# Editing a nanobody against a bacterial macro domain

The binder covered a patch of strands, loops and helix edges on a macro domain-containing protein from Bacillota, where hydrophobic side chains lay beside polar ones.

Target: MDIRFTNDNIFDVNAESIVYFTDNTLIGEKSNELIENAGERILETIQKLNGCPTGEVKIIPGYNLKQNYVFLSVLPEKIENKVEIELFKSLFNKLFILAEEYKISSFAIDVLYMQTIYGDNYIRLLNNIVRSTDMKYNDYTIYMSKEIN

Starting nanobody: QVQLQESGGGLVQAGGSLRLSCAASGRTPSLLSEGWFRQAPGKEREFVAAVDFIFDVPYYADSVKGRFTISRDNAKNTVFLQMNSLKPEDTAVYYCAGRESSRNMRRGEYYDYWGKGTQVTVSS

Predicted complex (target, then binder):
């Protein structure tokens, strides 16, 4: 697995997909930037999903995005116990299962959002996710998108 | 491993219509999308339209939206480009292309297989 850090905005990353973190309604304020960048067709698609439980992932088309696909992903808001750790791991396991089905091997992840909600431990959490795919020989590339400071 | 063959090009008057076909053979189940690109003399090749095989979502360049329709006959491994309200600026060689990866389907460098092209000429 190839891990790359970038200061580019997540929507400018040359990856096949975006891992987009949002609330369990999928249409709250967290999704406004996605809808603005992808265009109005994505809103109709998102509404038909009728939300997404915490720890779950749904894949949709990227529409006007540079990336072809979006993994709508609902992270636990806190990670303070084993149940929340398992929800976090379960989310990414489901994401990679979908990725194999759709032949997706490159991902842009908004690590600034993860840092905001989990603090500096987000890197340790992500490294645990990377290990969940080590037994499969896949040329996955993960772009960890962070704003330039 | 995938061969693409275009047909349906020709000469047409402005305001007319043409239907291009792209027949695919070989290991076609590996394709995730097919698209059309065009190249006019002295210009770079440009994206025209594509269809994503997973979600059946069509994509169009802004210059052709509302005039061109891309469609697929999965049973015959054939993709069509219906071109209506043709303009002289649509004159180009039209290429069919097939993509096995999930890379950006609007960029030609991410397409793995290419047809030989078919000439479309729109006269005034």
């Amino acid at each position: 697995m190839d891990i790359r850090f970038t200061n580019d905005n997540i929507f400018d990353v040359n990856a096949e997909s975006i891992v987009y973190f949002t609330d369990n309604t999928l249409i709250g304020e967290k999704s406004n930037e996605l809808i603005e960048n992808a265009g109005e067709r994505i809103l109709e698609t998102i509404q038909k999903l009728n939300g997404c439980p915490t720890g779950e992932v749904k894949i949709i088309p990227g529409y006007n995005l540079k990336q072809n696909y979006v993994f709508l992903s609902v992270l636990p808001e806190k990670i303070e116990n084993k149940v929340e750790i398992e929800l976090f791991k379960s989310l990414f396991n489901k994401l990679f299962i979908l990725a194999e089905e759709y032949k997706i091997s490159s991902f842009a992840i908004d690590v600034l959002y993860m840092q905001t909600i989990y603090g500096d431990n987000y890197i340790r959490l992500l490294n645990n996710i990377v290990r969940s795919t080590d037994m499969k020989y896949n040329d996955y590339t993960i772009y960890m998108s962070k704003e330039i400071n | 491993q995938v061969q693409l063959q275009e047909s349906g090009g020709g000469l047409v008057q402005a305001g007319g219509s043409l239907r291009l076909s792209c027949a695919a053979s070989g290991r076609t189940p590996s394709l995730l999308s097919e698209g059309w690109f065009r190249q006019a003399p002295g210009k770079e090749r440009e994206f025209v339209a594509a269809v994503d095989f997973i979600f059946d979502v069509p994509y169009y360049a802004d210059s052709v939206k509302g005039r061109f329709t891309i469609s697929r006959d999965n049973a015959k491994n054939t993709v069509f480009l219906q071109m209506n309200s043709l303009k002289p600026e649509d004159t180009a060689v039209y290429y069919c292309a097939g993509r096995e990866s999930s890379r950006n389907m609007r960029r030609g460098e991410y397409y793995d297989y290419w047809g030989k092209g078919t000439q479309v000429t729109v006269s005034s």

All structures and outcomes here were computed, not measured. Numbering runs sequentially along each chain, without an antibody scheme. Edited residues belong to the binder, and their contact partners to the target. The starting nanobody was the first working design.

## Step 1: D52N and Y110R

D52, in CDR2, hydrogen-bonded to and packed against target Y69; Y110, in CDR3, grazed N14. Calculations indicated that the edits strongly disfavored complex formation. No reliable pose emerged, but neutralizing the aspartate may have weakened its hydrogen bond.

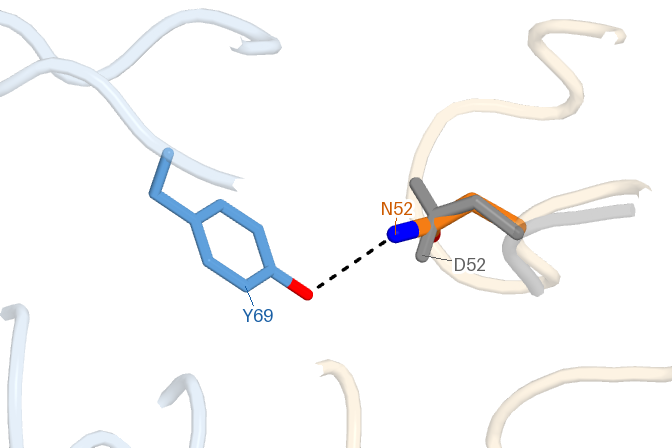
D52N beside target Y69, with the old side chain gray, the new one orange and target residues blue. Each close-up shows one of several predicted models, with close polar atoms joined by dashes; some don't hold up in repeat predictions, and the text doesn't count them.

## Step 2: D52L and R103G

D52 engaged Y69, while R103, in CDR3, packed against E16 and bonded to N68 through its backbone. The variant showed a predicted affinity loss. Its placement was uncertain, though leucine cannot replace aspartate's side-chain bond and glycine offers little packing.

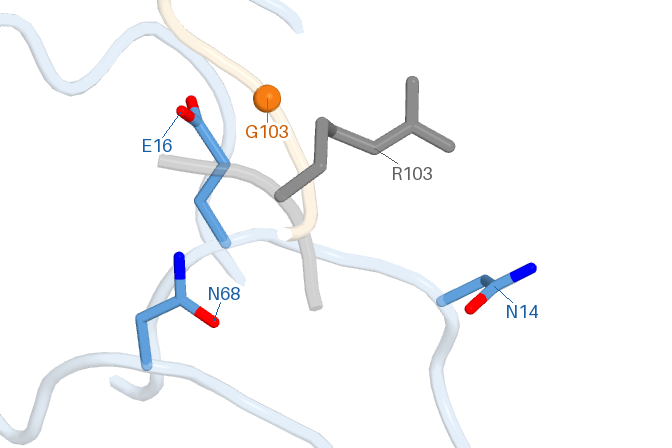
R103G with target N14, E16 and N68.

## Step 3: S30D and V57Y

S30, in CDR1, brushed target K103; V57, in CDR2, rested on P61 and Y63. As modeled, the edits greatly impaired binding. No dependable complex resulted; tyrosine may have fitted valine's site poorly.

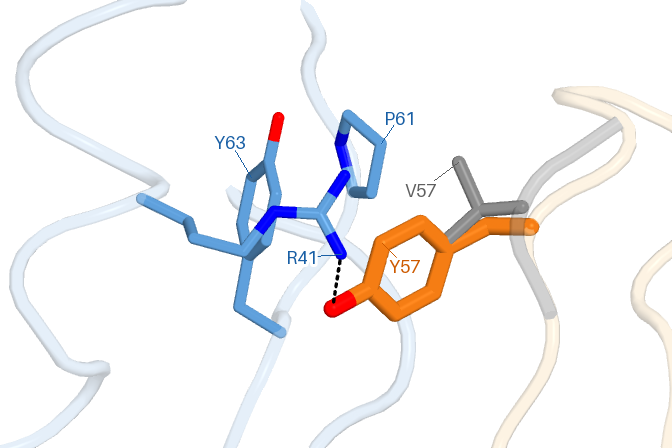
V57Y with target R41, P61 and Y63.

## Step 4: P58T and S102T

The backbone of P58, in CDR2, bonded to R41. S102, in CDR3, packed against target E16, Y69 and I104, and bonded to N68 and the backbones of Y102 and K103. Next to the working design, this variant was predicted to bind better, and it replaced that design.

T58 kept the R41 bond. T102 traded the bond to target Y102 for one to E16, while binder L32 left target K103. Threonine, which retains a hydroxyl and adds a methyl, plausibly suited this partly polar site, although either edit could have contributed.

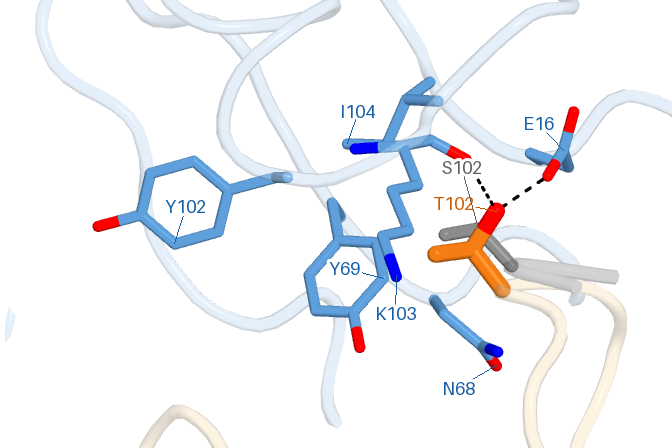
S102T with target E16, N68, Y69, Y102, K103 and I104.

## Step 5: F55L and V57T

F55, in CDR2, lay against target I59, I60, P61 and Y69, and V57 against P61 and Y63. Complex formation was calculated to be far less favorable. The pose was unreliable, but both edits removed hydrophobic surface that probably suited this patch.

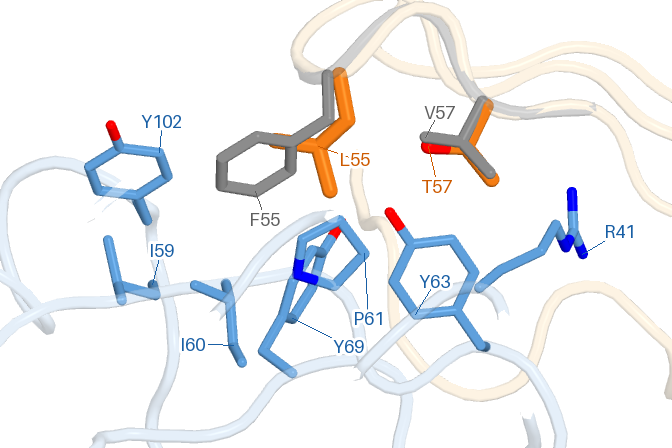
F55L and V57T, laid onto the earlier pose, with target residues including I59, P61, Y63 and Y69.

## Step 6: F55Y and Y59S

F55 covered the same strand residues, and binder Y59 packed against Y63. Predicted affinity fell sharply. No convincing pose was found; burying an extra hydroxyl or losing the ring against Y63 could each have been costly.

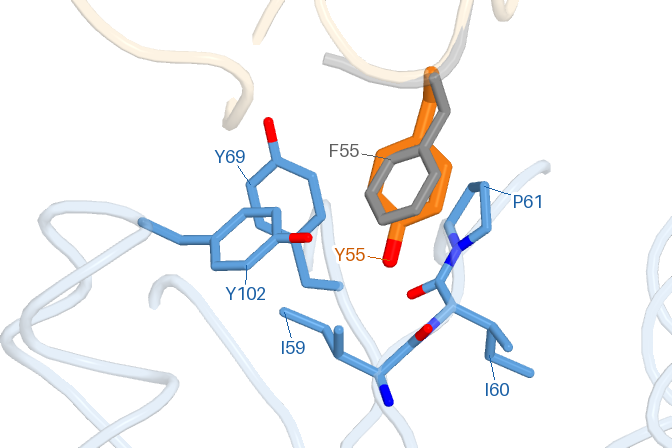
F55Y, laid onto the earlier pose, with target I59, I60, P61, Y69 and Y102.

## Step 7: R99K and R103K

R99, in CDR3, skimmed N68 and Y69, while R103 contacted E16 and N68. Modeled binding appeared severely impaired. The binder could not be placed reliably, but since both charges were retained, arginine's reach or shape may have mattered.

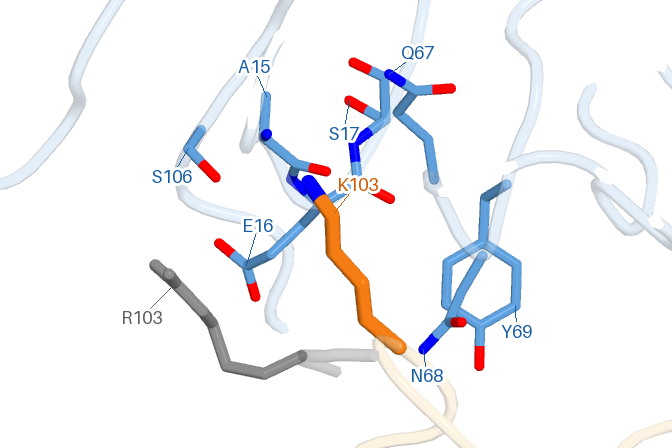
R103K, laid onto the earlier pose, with target residues including E16, N68 and Y69.

## Step 8: I54Q and M105I

I54, in CDR2, packed against target Y69 and Y102; M105, in CDR3, against N68. The variant was predicted to bind better than the working design, and both edits were kept.

Q54 hydrogen-bonded to Y69 while still packing on Y102, and the I105 backbone bonded to N68. Binder T102 lost its N68 bond but gained packing on target K103. Glutamine's polar tip may have suited the edge of the hydrophobic patch, though its effect was not isolated.

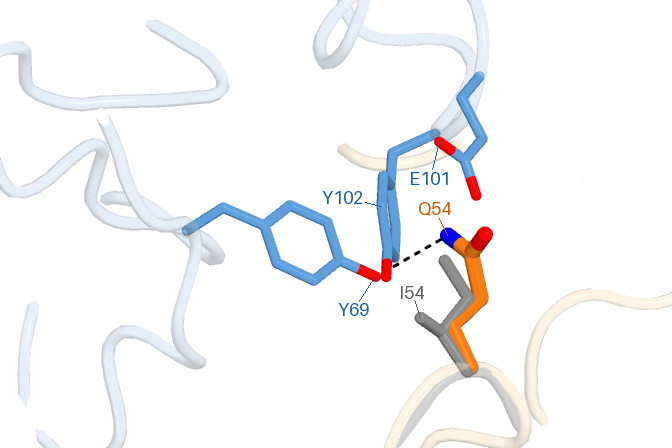
I54Q with target Y69, E101 and Y102.

## Step 9: R99V and N104Y

R99 lightly touched N68 and Y69; N104, in CDR3, bonded to the K66 backbone. Calculations indicated that the pair strongly disfavored association. V99 made no lasting contact, and Y104 only brushed N14 and N68. Losing the backbone bond probably hurt, as may the approach of binder R107 to the similarly positive target K66.

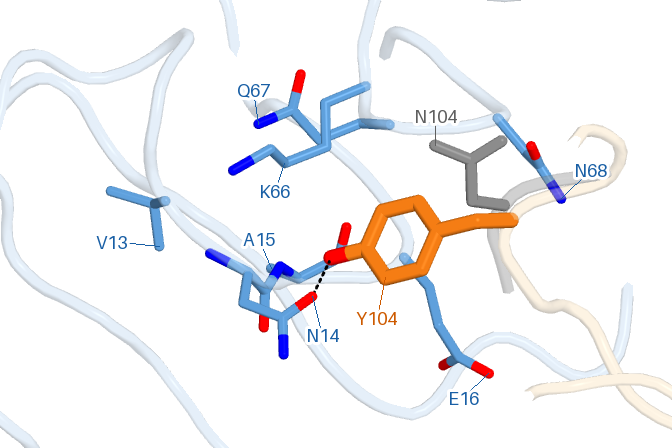
N104Y with target residues including N14, K66 and N68.

## Step 10: Y59F and R106K

Y59 packed against Y63, whose backbone bonded to R106 in CDR3. The result was a large predicted affinity loss. F59 kept the packing, but K106 merely grazed N64. The missing backbone bond was a likely cause, although the lost tyrosine hydroxyl could not be excluded.

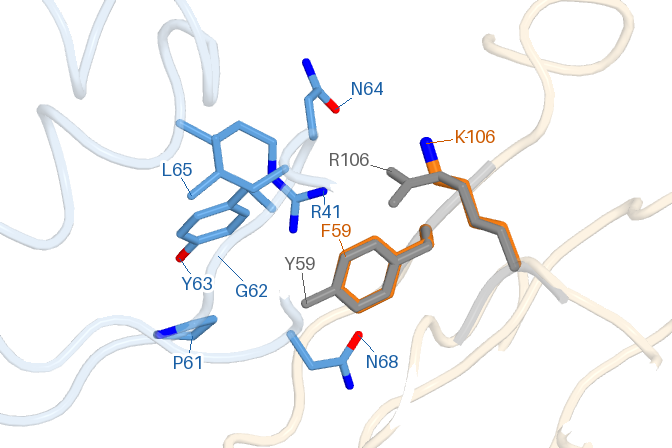
Y59F and R106K with target residues including Y63 and N64.

## Step 11: P29S and S101N

Neither P29, in CDR1, nor S101, in CDR3, touched the target consistently. In the model, the edits greatly enhanced binding, and the variant became the working design. Neither new residue made steady contact, but binder Y110 gained a hydrogen bond to N14. Altered loop conformations may have helped; direct contacts at the edited positions did not explain the gain.

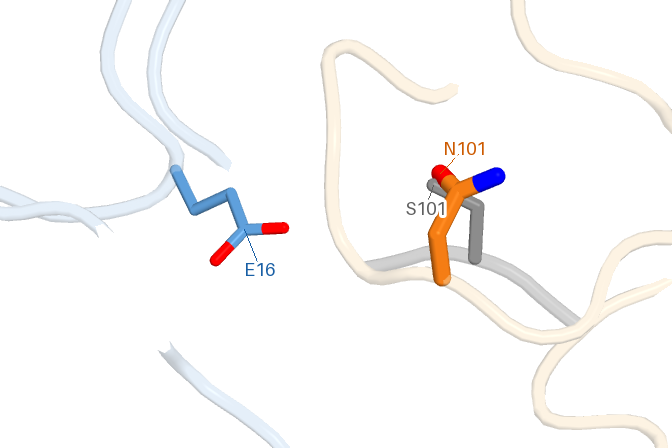
S101N near target E16.

## Step 12: Q54R and F55L

Q54 bonded to target Y69 and the Y102 backbone, also packing on Y102. F55 covered I59, I60, P61, Y69 and Y102. This variant was expected to bind far worse than the working design.

R54 exchanged both bonds for one to the E101 backbone. L55 no longer reached I59 or I60, and binder T102 lost hold of target K103. Leucine seemed to underfill the patch, though the altered bonds may also have counted.

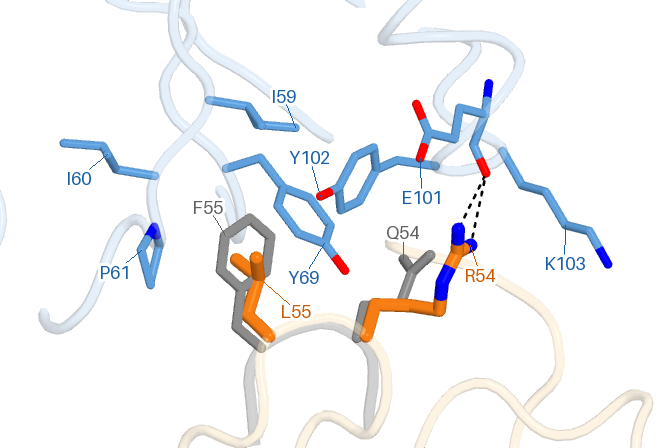
Q54R and F55L with target residues including I59, I60, Y69, E101 and Y102.

## Step 13: D52S and N104D

D52 engaged Y69; N104 packed against K66 and bonded to its backbone. The edits were calculated to disfavor the complex strongly. S52 lost steady contact, and D104 only skimmed K66 and N68. Serine was probably too short, and aspartate lacks asparagine's hydrogen-bond donor. Binder F55, R103 and I105 also lost contacts, while Q54 and R106 gained some.

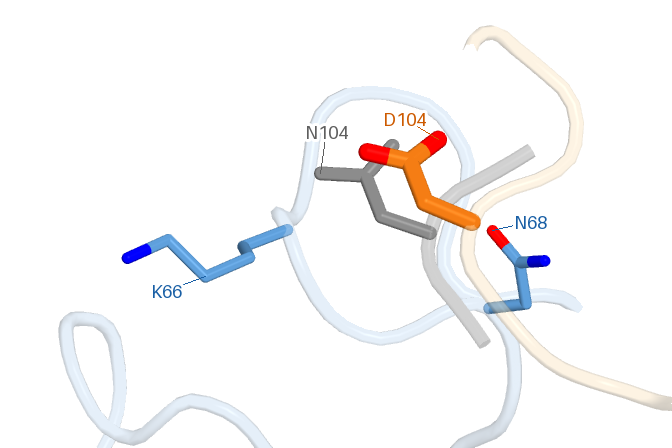
N104D with target K66 and N68.

## Step 14: F55Y and I105L

F55 spanned the hydrophobic patch, and the I105 backbone bonded to N68. Predicted affinity dropped steeply. No trustworthy pose emerged. As in step 6, the added hydroxyl may have been unwelcome, but leucine could also have disturbed CDR3.

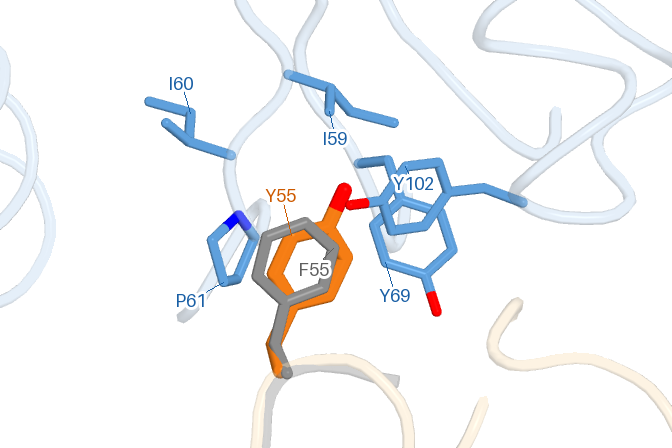
F55Y, laid onto the earlier pose, with target I59, I60, P61, Y69 and Y102.

## Step 15: F55L and R99K

F55 held its usual patch, while R99 just reached N68. Binding appeared greatly weakened in the model. The pose was uncertain, and both edits had featured in earlier losses, so neither could be singled out.

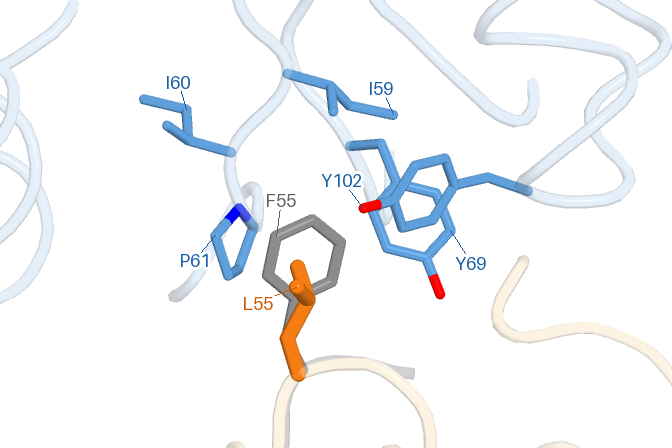
F55L, laid onto the earlier pose, with target I59, I60, P61, Y69 and Y102.

## Step 16: F55M and R99F

The same ring and the same lightly touching arginine were replaced. Against the working design, the variant was predicted to bind worse. M55 retained all of phenylalanine's partners, and F99 grazed N68. Binder D52 and V57 lost packing, while T102 and R106 gained contacts. Flexible methionine may have covered the patch without supporting its neighbors as well, or R99 may have helped shape CDR3.

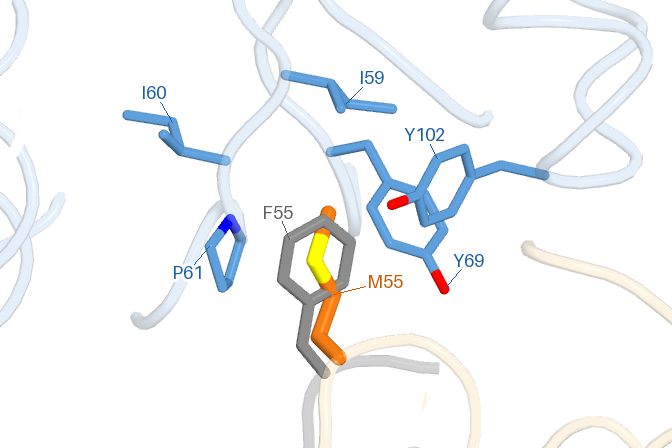
F55M with target I59, I60, P61, Y69 and Y102.

## What the target wants

The best design came from step 11 and carried P29S, I54Q, P58T, S101N, S102T and M105I. It was predicted to bind far better than the start, with a confidently modeled interface.

Final nanobody: QVQLQESGGGLVQAGGSLRLSCAASGRTSSLLSEGWFRQAPGKEREFVAAVDFQFDVTYYADSVKGRFTISRDNAKNTVFLQMNSLKPEDTAVYYCAGRENTRNIRRGEYYDYWGKGTQVTVSS

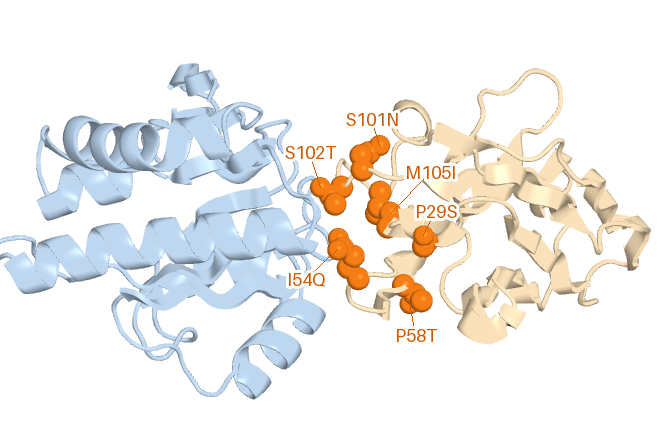
The final complex, with the target pale blue, the binder pale orange and side chains that differ from the start as orange spheres.

The predictions favor a hydrophobic center ringed by hydrogen bonds. In CDR2, they favor phenylalanine at 55 over target I59, I60, P61, Y69 and Y102, with aspartate at 52 and glutamine at 54 bonding to Y69. Valine at 57 and tyrosine at 59 cover Y63, and the backbone at 58 holds R41.

In CDR3, they favor a small hydroxyl-bearing threonine at 102 and arginine at 103 beside E16, with the binder backbone at 102, 103 and 105 bonding to N68. Asparagine at 104 and arginine at 106 reach the target backbone at K66 and Y63, and tyrosine at 110 bonds to N14.

The predictions discourage shrinking F55 or adding a hydroxyl to it, replacing D52 or N104, and treating lysine as equivalent to arginine. Even R99, which scarcely touched the target, was replaced only in losing variants. Because every edit had a partner, these single-position preferences remain inferences.